The target is a glutathione S-transferase N-terminal domain-containing protein from Hyphomicrobiales.

Target sequence: MSDTVFKPSVYLLHGCPFCMKLRLFLLEAKLIDQVDILLVKSDSDELRHVKEKLAVYLPKVGFPTVELTPGQYMAESDDIIAWFAEGAGIDIETLPTFQDFASGIFNRHLGLYRENMQLKQQTT

Starting minibinder sequence: NKLKFDDPNFNRILEIFMDDLEVFYDFYSEKEVFYLFKAIVSKFGLSEDELREIFEKLIEEYRQ

The predicted pose of the binder on its target:
């Protein structure tokens, strides 16, 4: 390594199941302190500003999103997890907390999260 | 403050869970929030009584 180590910026949406999946991976893989996390609330001015910032770099803004290297952004939680795992030499199949969440409770959480978003759209 | 386990990952997992509690209560009944809590900490092998005690303390802290 001949260059200064860049600290990735991780943009998360509060309550998002994909974002929780990424956080649990980073924690169990011992990478969570090597990133800067920004956790924003739904329906906030901060979220609007973050979306505007990210839209400069991505054709479709979603969460989680990570600035992996200066100016290079990646969305999609599974792609981000794979990138960090490869860089750290980690086999994600050996991470029991992550596997427990991703293969089980994630689907239940995602289903309820989507139902809530649909109900909020209907209550106007 | 009376956590039974001195595992730094356990405390970090509790922090992650606490960050989303407001949203969890928008989506879930209390039973479902407790189920989510149990699943996230499942690898630590806590008894049902230990789980309930920790969960009640977390909810008390969240509410104030």
């Amino acid at each position: 390594m001949s260059d200064t180590v860049f600290k990735p910026s991780v943009y998360l949406l509060h309550g998002c199941p994909f974002c929780m999946k990424l956080r649990l991976f980073l924690l169990e893989a011992k990478l969570i302190d090597q990133v800067d996390i920004l956790l924003v609330k739904s329906d906030s001015d901060e979220l609007r500003h973050v979306k505007e910032k990210l839209a400069v770099y991505l054709p479709k803004v979603g969460f989680p999103t990570v600035e992996l290297t200066p100016g290079q952004y990646m969305a999609e939680s599974d792609d981000i997890i794979a990138w960090f795992a490869e860089g750290a030499g980690i086999d994600i199949e050996t991470l029991p907390t992550f596997q427990d969440f991703a293969s089980g409770i994630f689907n239940r959480h995602l289903g309820l999260y989507r139902e809530n978003m649909q109900l909020k759209q209907q209550t106007t | 403050n009376k956590l039974k386990f001195d595992d730094p990952n356990f405390n970090r997992i509790l922090e992650i869970f606490m960050d989303d509690l407001e949203v969890f209560y928008d989506f879930y009944s209390e039973k479902e929030v407790f189920y989510l809590f149990k699943a996230i900490v499942s690898k630590f092998g806590l008894s049902e009584d230990e789980l309930r005690e920790i969960f009640e303390k977390l909810i008390e802290e969240y509410r104030q």

Every structure and binding outcome described here is a computational prediction, not a measurement.

The first design changes the binder's E to M at position 32 and Y to D at position 35, both in helix 2. It comes out far ahead in the prediction and becomes the incumbent. The start has no reliable placement on the target, but now M32 nestles against target I105, R108, H109 and L112, while D35 only grazes I105. Flexible, nonpolar methionine plausibly suits this partly greasy patch, though either replacement could be responsible.

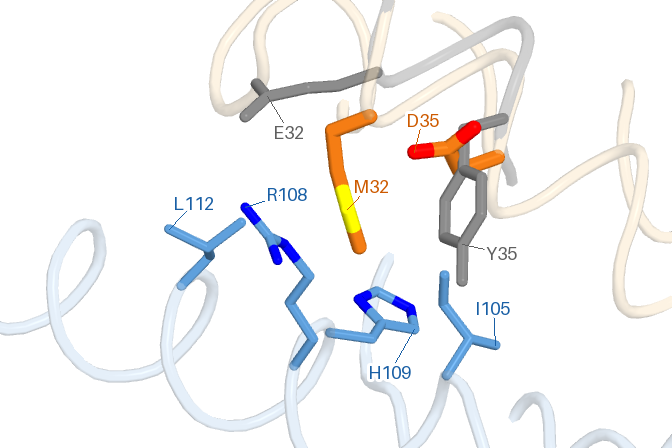
E to M at position 32 and Y to D at position 35, with old side chains gray, new ones orange, and target I105, R108, H109 and L112 blue. In every panel, a dashed line is a polar contact in that particular model; the discussion ignores those that don't recur across predictions.

Replacing L with I at position 36, in helix 2, is predicted to be beneficial and is carried forward. Leucine touches target F101, I105 and H109; isoleucine keeps only H109, while binder D20 gains contact with target M20. The different branching may let the helices settle better.

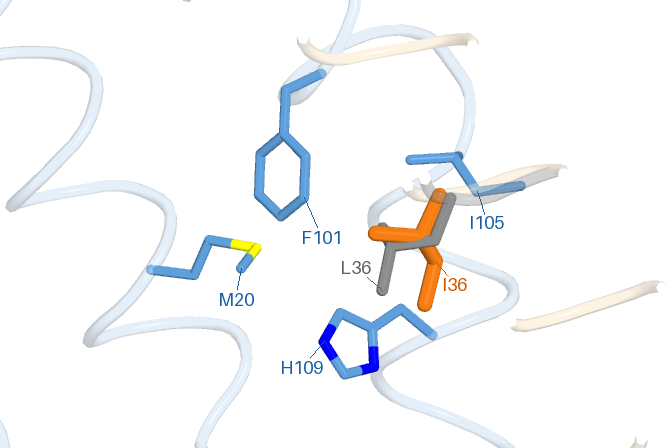
L to I at position 36, with target M20, F101, I105 and H109.

In helix 1, N to E at position 9 with D to E at position 20 is predicted to be neutral, so the incumbent stays. Position 9 trades contact with target L27 for proximity to the target's similarly charged E28. Binder E20 keeps the hydrogen bond to the backbone of target G15, suggesting that either acid can supply it.

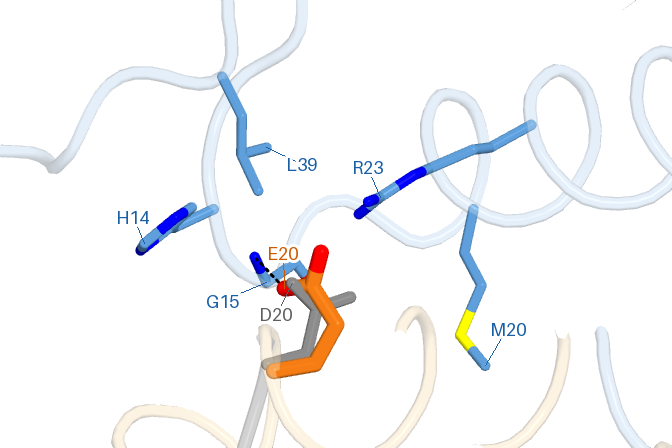
D to E at position 20, near target H14, G15 and M20.

With Y to F at position 28 and D to G at position 35, the design is predicted to bind much more weakly. Binder Y28, in the loop, hydrogen-bonds to target H109 and rests against L112 and Y113; phenylalanine, lacking the hydroxyl, merely touches H109. Glycine removes the salt bridge that D35 makes with target R108 in the incumbent, and may also loosen helix 2.

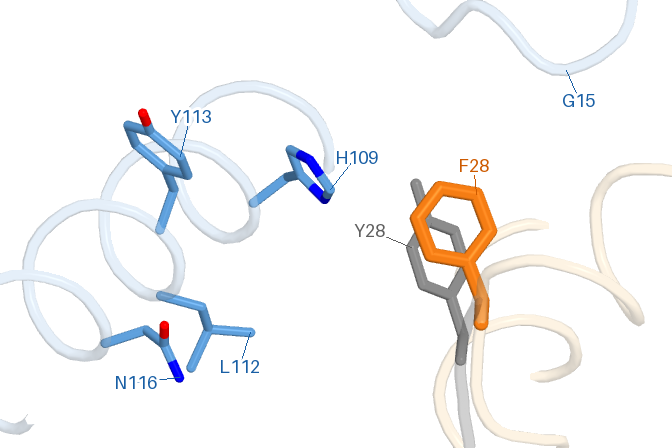
Y to F at position 28, beside target H109, L112 and Y113.

Pairing D to E at position 20 with F to L at position 24 is predicted to be very damaging, leaving no dependable binding arrangement. In the incumbent, F24 of helix 1 lies against target M20 and H109. Since E20 appeared tolerable earlier, suspicion falls on losing the aromatic ring, although that replacement is not tested alone.

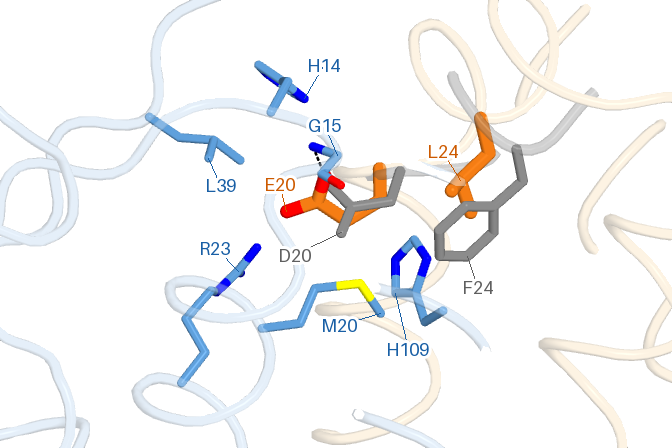
D to E at position 20 and F to L at position 24, with target G15, M20 and H109.

Next come I to R at position 16 and M to L at position 32, which fall far behind in the prediction. The binder cannot be placed reliably. Its I16, in helix 1, normally sits against target M20, R23 and L27, where arginine would bring positive charge beside R23. Leucine may also lack methionine's reach across the patch around target H109.

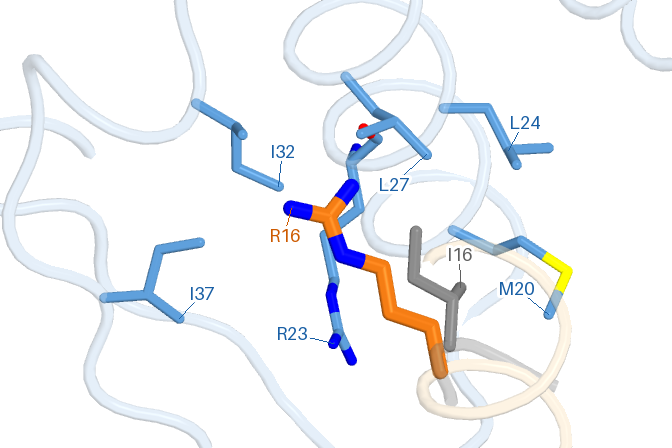
I to R at position 16, overlaid on the incumbent's pose, with target M20, R23, L24 and L27.

The combination of N to M at position 9 and I to Y at position 40 is predicted to be strongly deleterious. Both side chains touch more: M9 adds target E28 and K30 to L27, and Y40, in helix 2, adds target L24 to F101. Among other shifts, however, binder I16, D19 and D20 lose contacts with target M20, L39 and G15, respectively. The added bulk may displace helix 1.

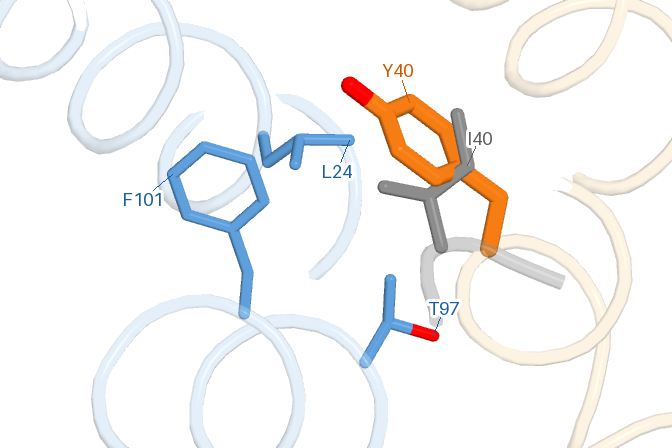
I to Y at position 40, with target L24, T97 and F101.

A single replacement, I to W at position 16, is predicted to be very harmful. No trustworthy pose remains. Tryptophan is probably too large for the space isoleucine fills among target M20, R23 and L27, so hydrophobicity alone seems insufficient.

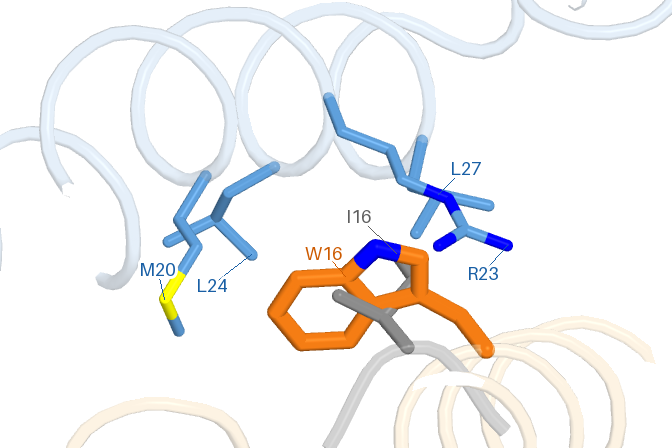
I to W at position 16, among target M20, R23, L24 and L27.

Changing I to G at position 13 and F to M at position 27, both in helix 1, puts the design far behind in the prediction. Glycine scarcely reaches target L27, which isoleucine covers. Binder F27 spans target Y113, N116, M117 and K120, whereas methionine retains only Y113 and N116 and loses the backbone hydrogen bond to the latter. Either loss of packing could matter.

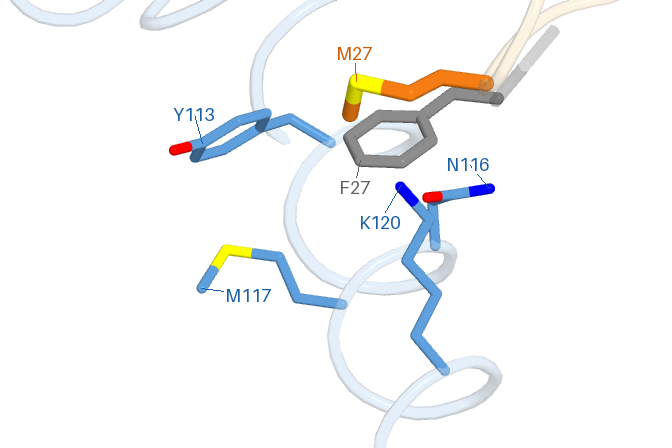
F to M at position 27, with target Y113, N116, M117 and K120.

On its own, F to Q at position 27 gives a design predicted to bind more weakly. Glutamine makes no lasting contact with the patch the ring occupies, and neighbouring binder D26 loses its salt bridge to target K120. A broad nonpolar face seems to suit this surface better than a flexible amide.

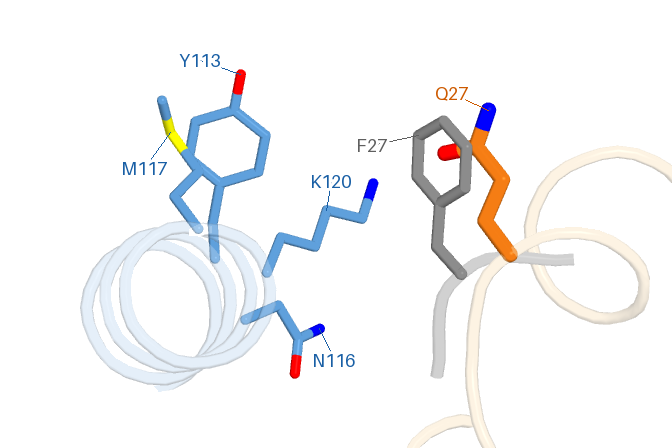
F to Q at position 27, with target Y113, N116, M117 and K120.

The design with N to E at position 9 and A to S at position 39 is predicted to bind more tightly and becomes the incumbent. Binder E9 still touches target L27, despite nearby negative E28. In helix 2, S39 meets target I105 just as alanine does, and binder I36 now reaches I105 too. These small differences do not clearly explain the gain.

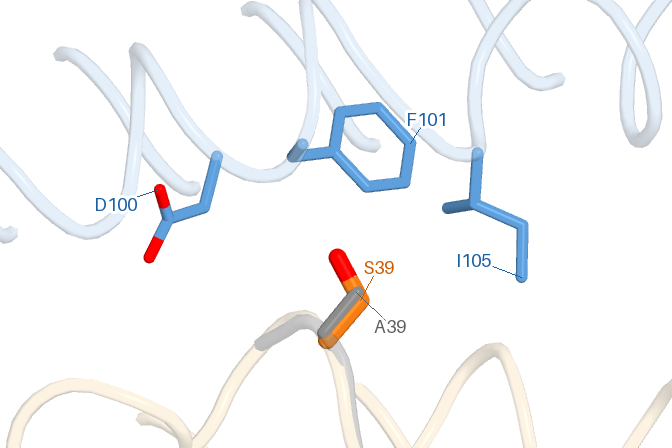
A to S at position 39, near target D100, F101 and I105.

Together, E to L at position 9 and I to P at position 13 are predicted to be severely damaging. Both original residues lean on target L27, and the variant finds no convincing pose. Proline lacks a backbone hydrogen-bond donor and may disrupt helix 1, though leucine's effect cannot be separated out.

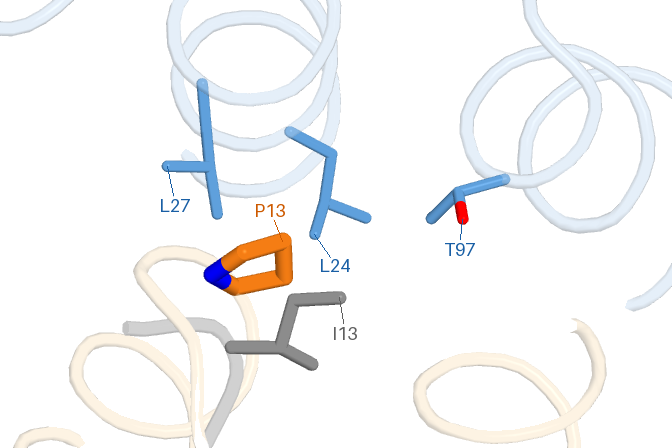
I to P at position 13, overlaid on the incumbent's pose, with target L24, L27 and T97.

Combining D to I at position 19 with I to D at position 36 is predicted to be highly deleterious. Position 19, in helix 1, loses its salt bridge to target R23. Binder D36 stays against target I105 and forms polar bonds with R108 and H109, but binder F24 and F27 lose their packing with target M20 and Y113, respectively. The new bonds may not repay these losses or the cost of burying a charge.

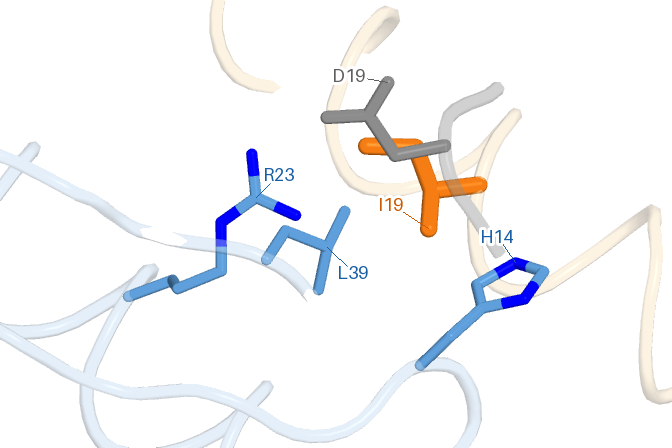
D to I at position 19, with target H14, R23 and L39.

Tried alone, Y to F at position 28 comes out far behind in the prediction. The ring still meets target H109 and L112, but the hydrogen bonds to H109 and the Y113 backbone vanish, and binder F27 loses contacts too. The side chains differ only by a hydroxyl, which apparently anchors the loop.

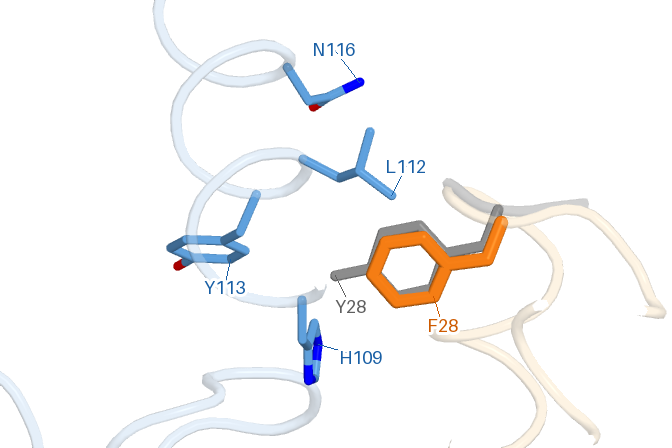
Y to F at position 28, with target H109, L112, Y113 and N116.

The replacement I to K at position 40 is predicted to be very harmful, and the binder no longer docks reliably. Isoleucine sits against target L24 and F101, nonpolar neighbours that probably offer lysine's charge no compensation for leaving water.

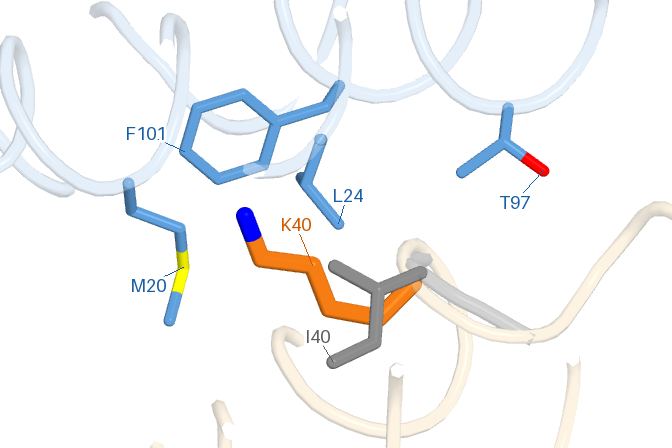
I to K at position 40, overlaid on the incumbent's pose, with target M20, L24, T97 and F101.

A design carrying D to L at position 19 and I to T at position 36 is predicted to bind far more weakly. Leucine keeps contact with target H14 and L39 but forfeits the R23 salt bridge. Smaller, more polar threonine leaves target H109 and only brushes F101 and I105, while binder F27 again loses contacts. Both designs that remove D19 also alter position 36, so the blame cannot be divided.

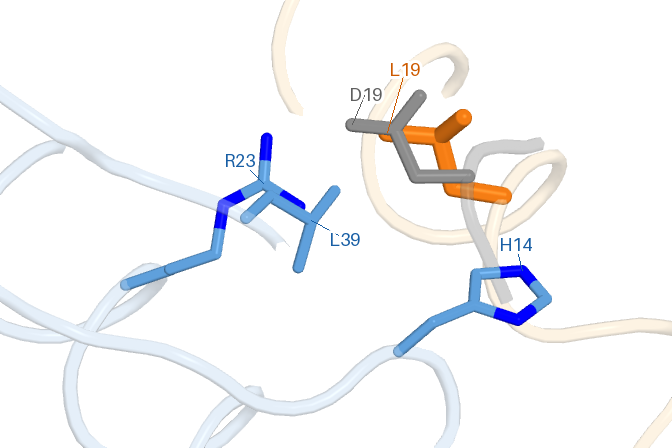
D to L at position 19, with target H14, R23 and L39.

The best design overall, far ahead of the start in the prediction, carries N to E at position 9, E to M at position 32, Y to D at position 35, L to I at position 36 and A to S at position 39.

Its sequence is: NKLKFDDPEFNRILEIFMDDLEVFYDFYSEKMVFDIFKSIVSKFGLSEDELREIFEKLIEEYRQ

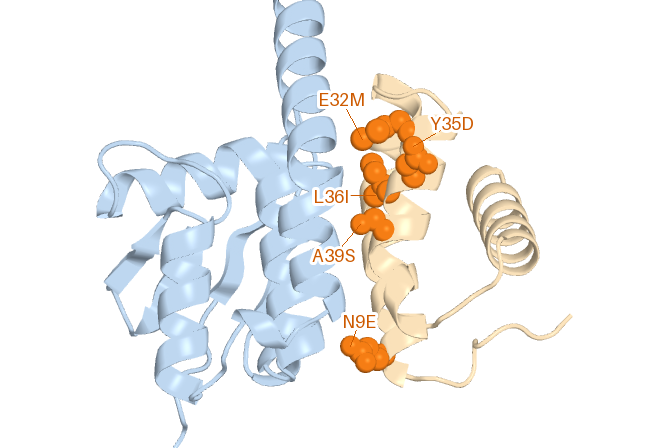
The final complex, with the target pale blue, the binder pale orange and side chains that differ from the start as orange spheres.

Against this target, the predictions favor a binder with a closely fitted nonpolar face. That means medium-sized aliphatic side chains at positions 16 and 40, facing target M20, L24, L27 and F101, with I13 alongside on the binder. It also means binder M32 and I36 against target I105 and H109, and aromatic rings at positions 24 and 27. Position 28 calls for tyrosine, hydroxyl included. Single replacements support the choices at 16, 27, 28, 36 and 40; the others rest on paired changes.

Around that face, the favored design places acidic D19, D26 and D35 opposite target R23, K120 and R108, respectively, and a hydrogen-bond acceptor at position 20 for the backbone of target G15. The predictions argue against charge or extra bulk at positions 16 and 40, against giving up the aromatic rings and, less directly, against glycine or proline within the helices. They also caution against adding local contacts at the expense of the fit elsewhere.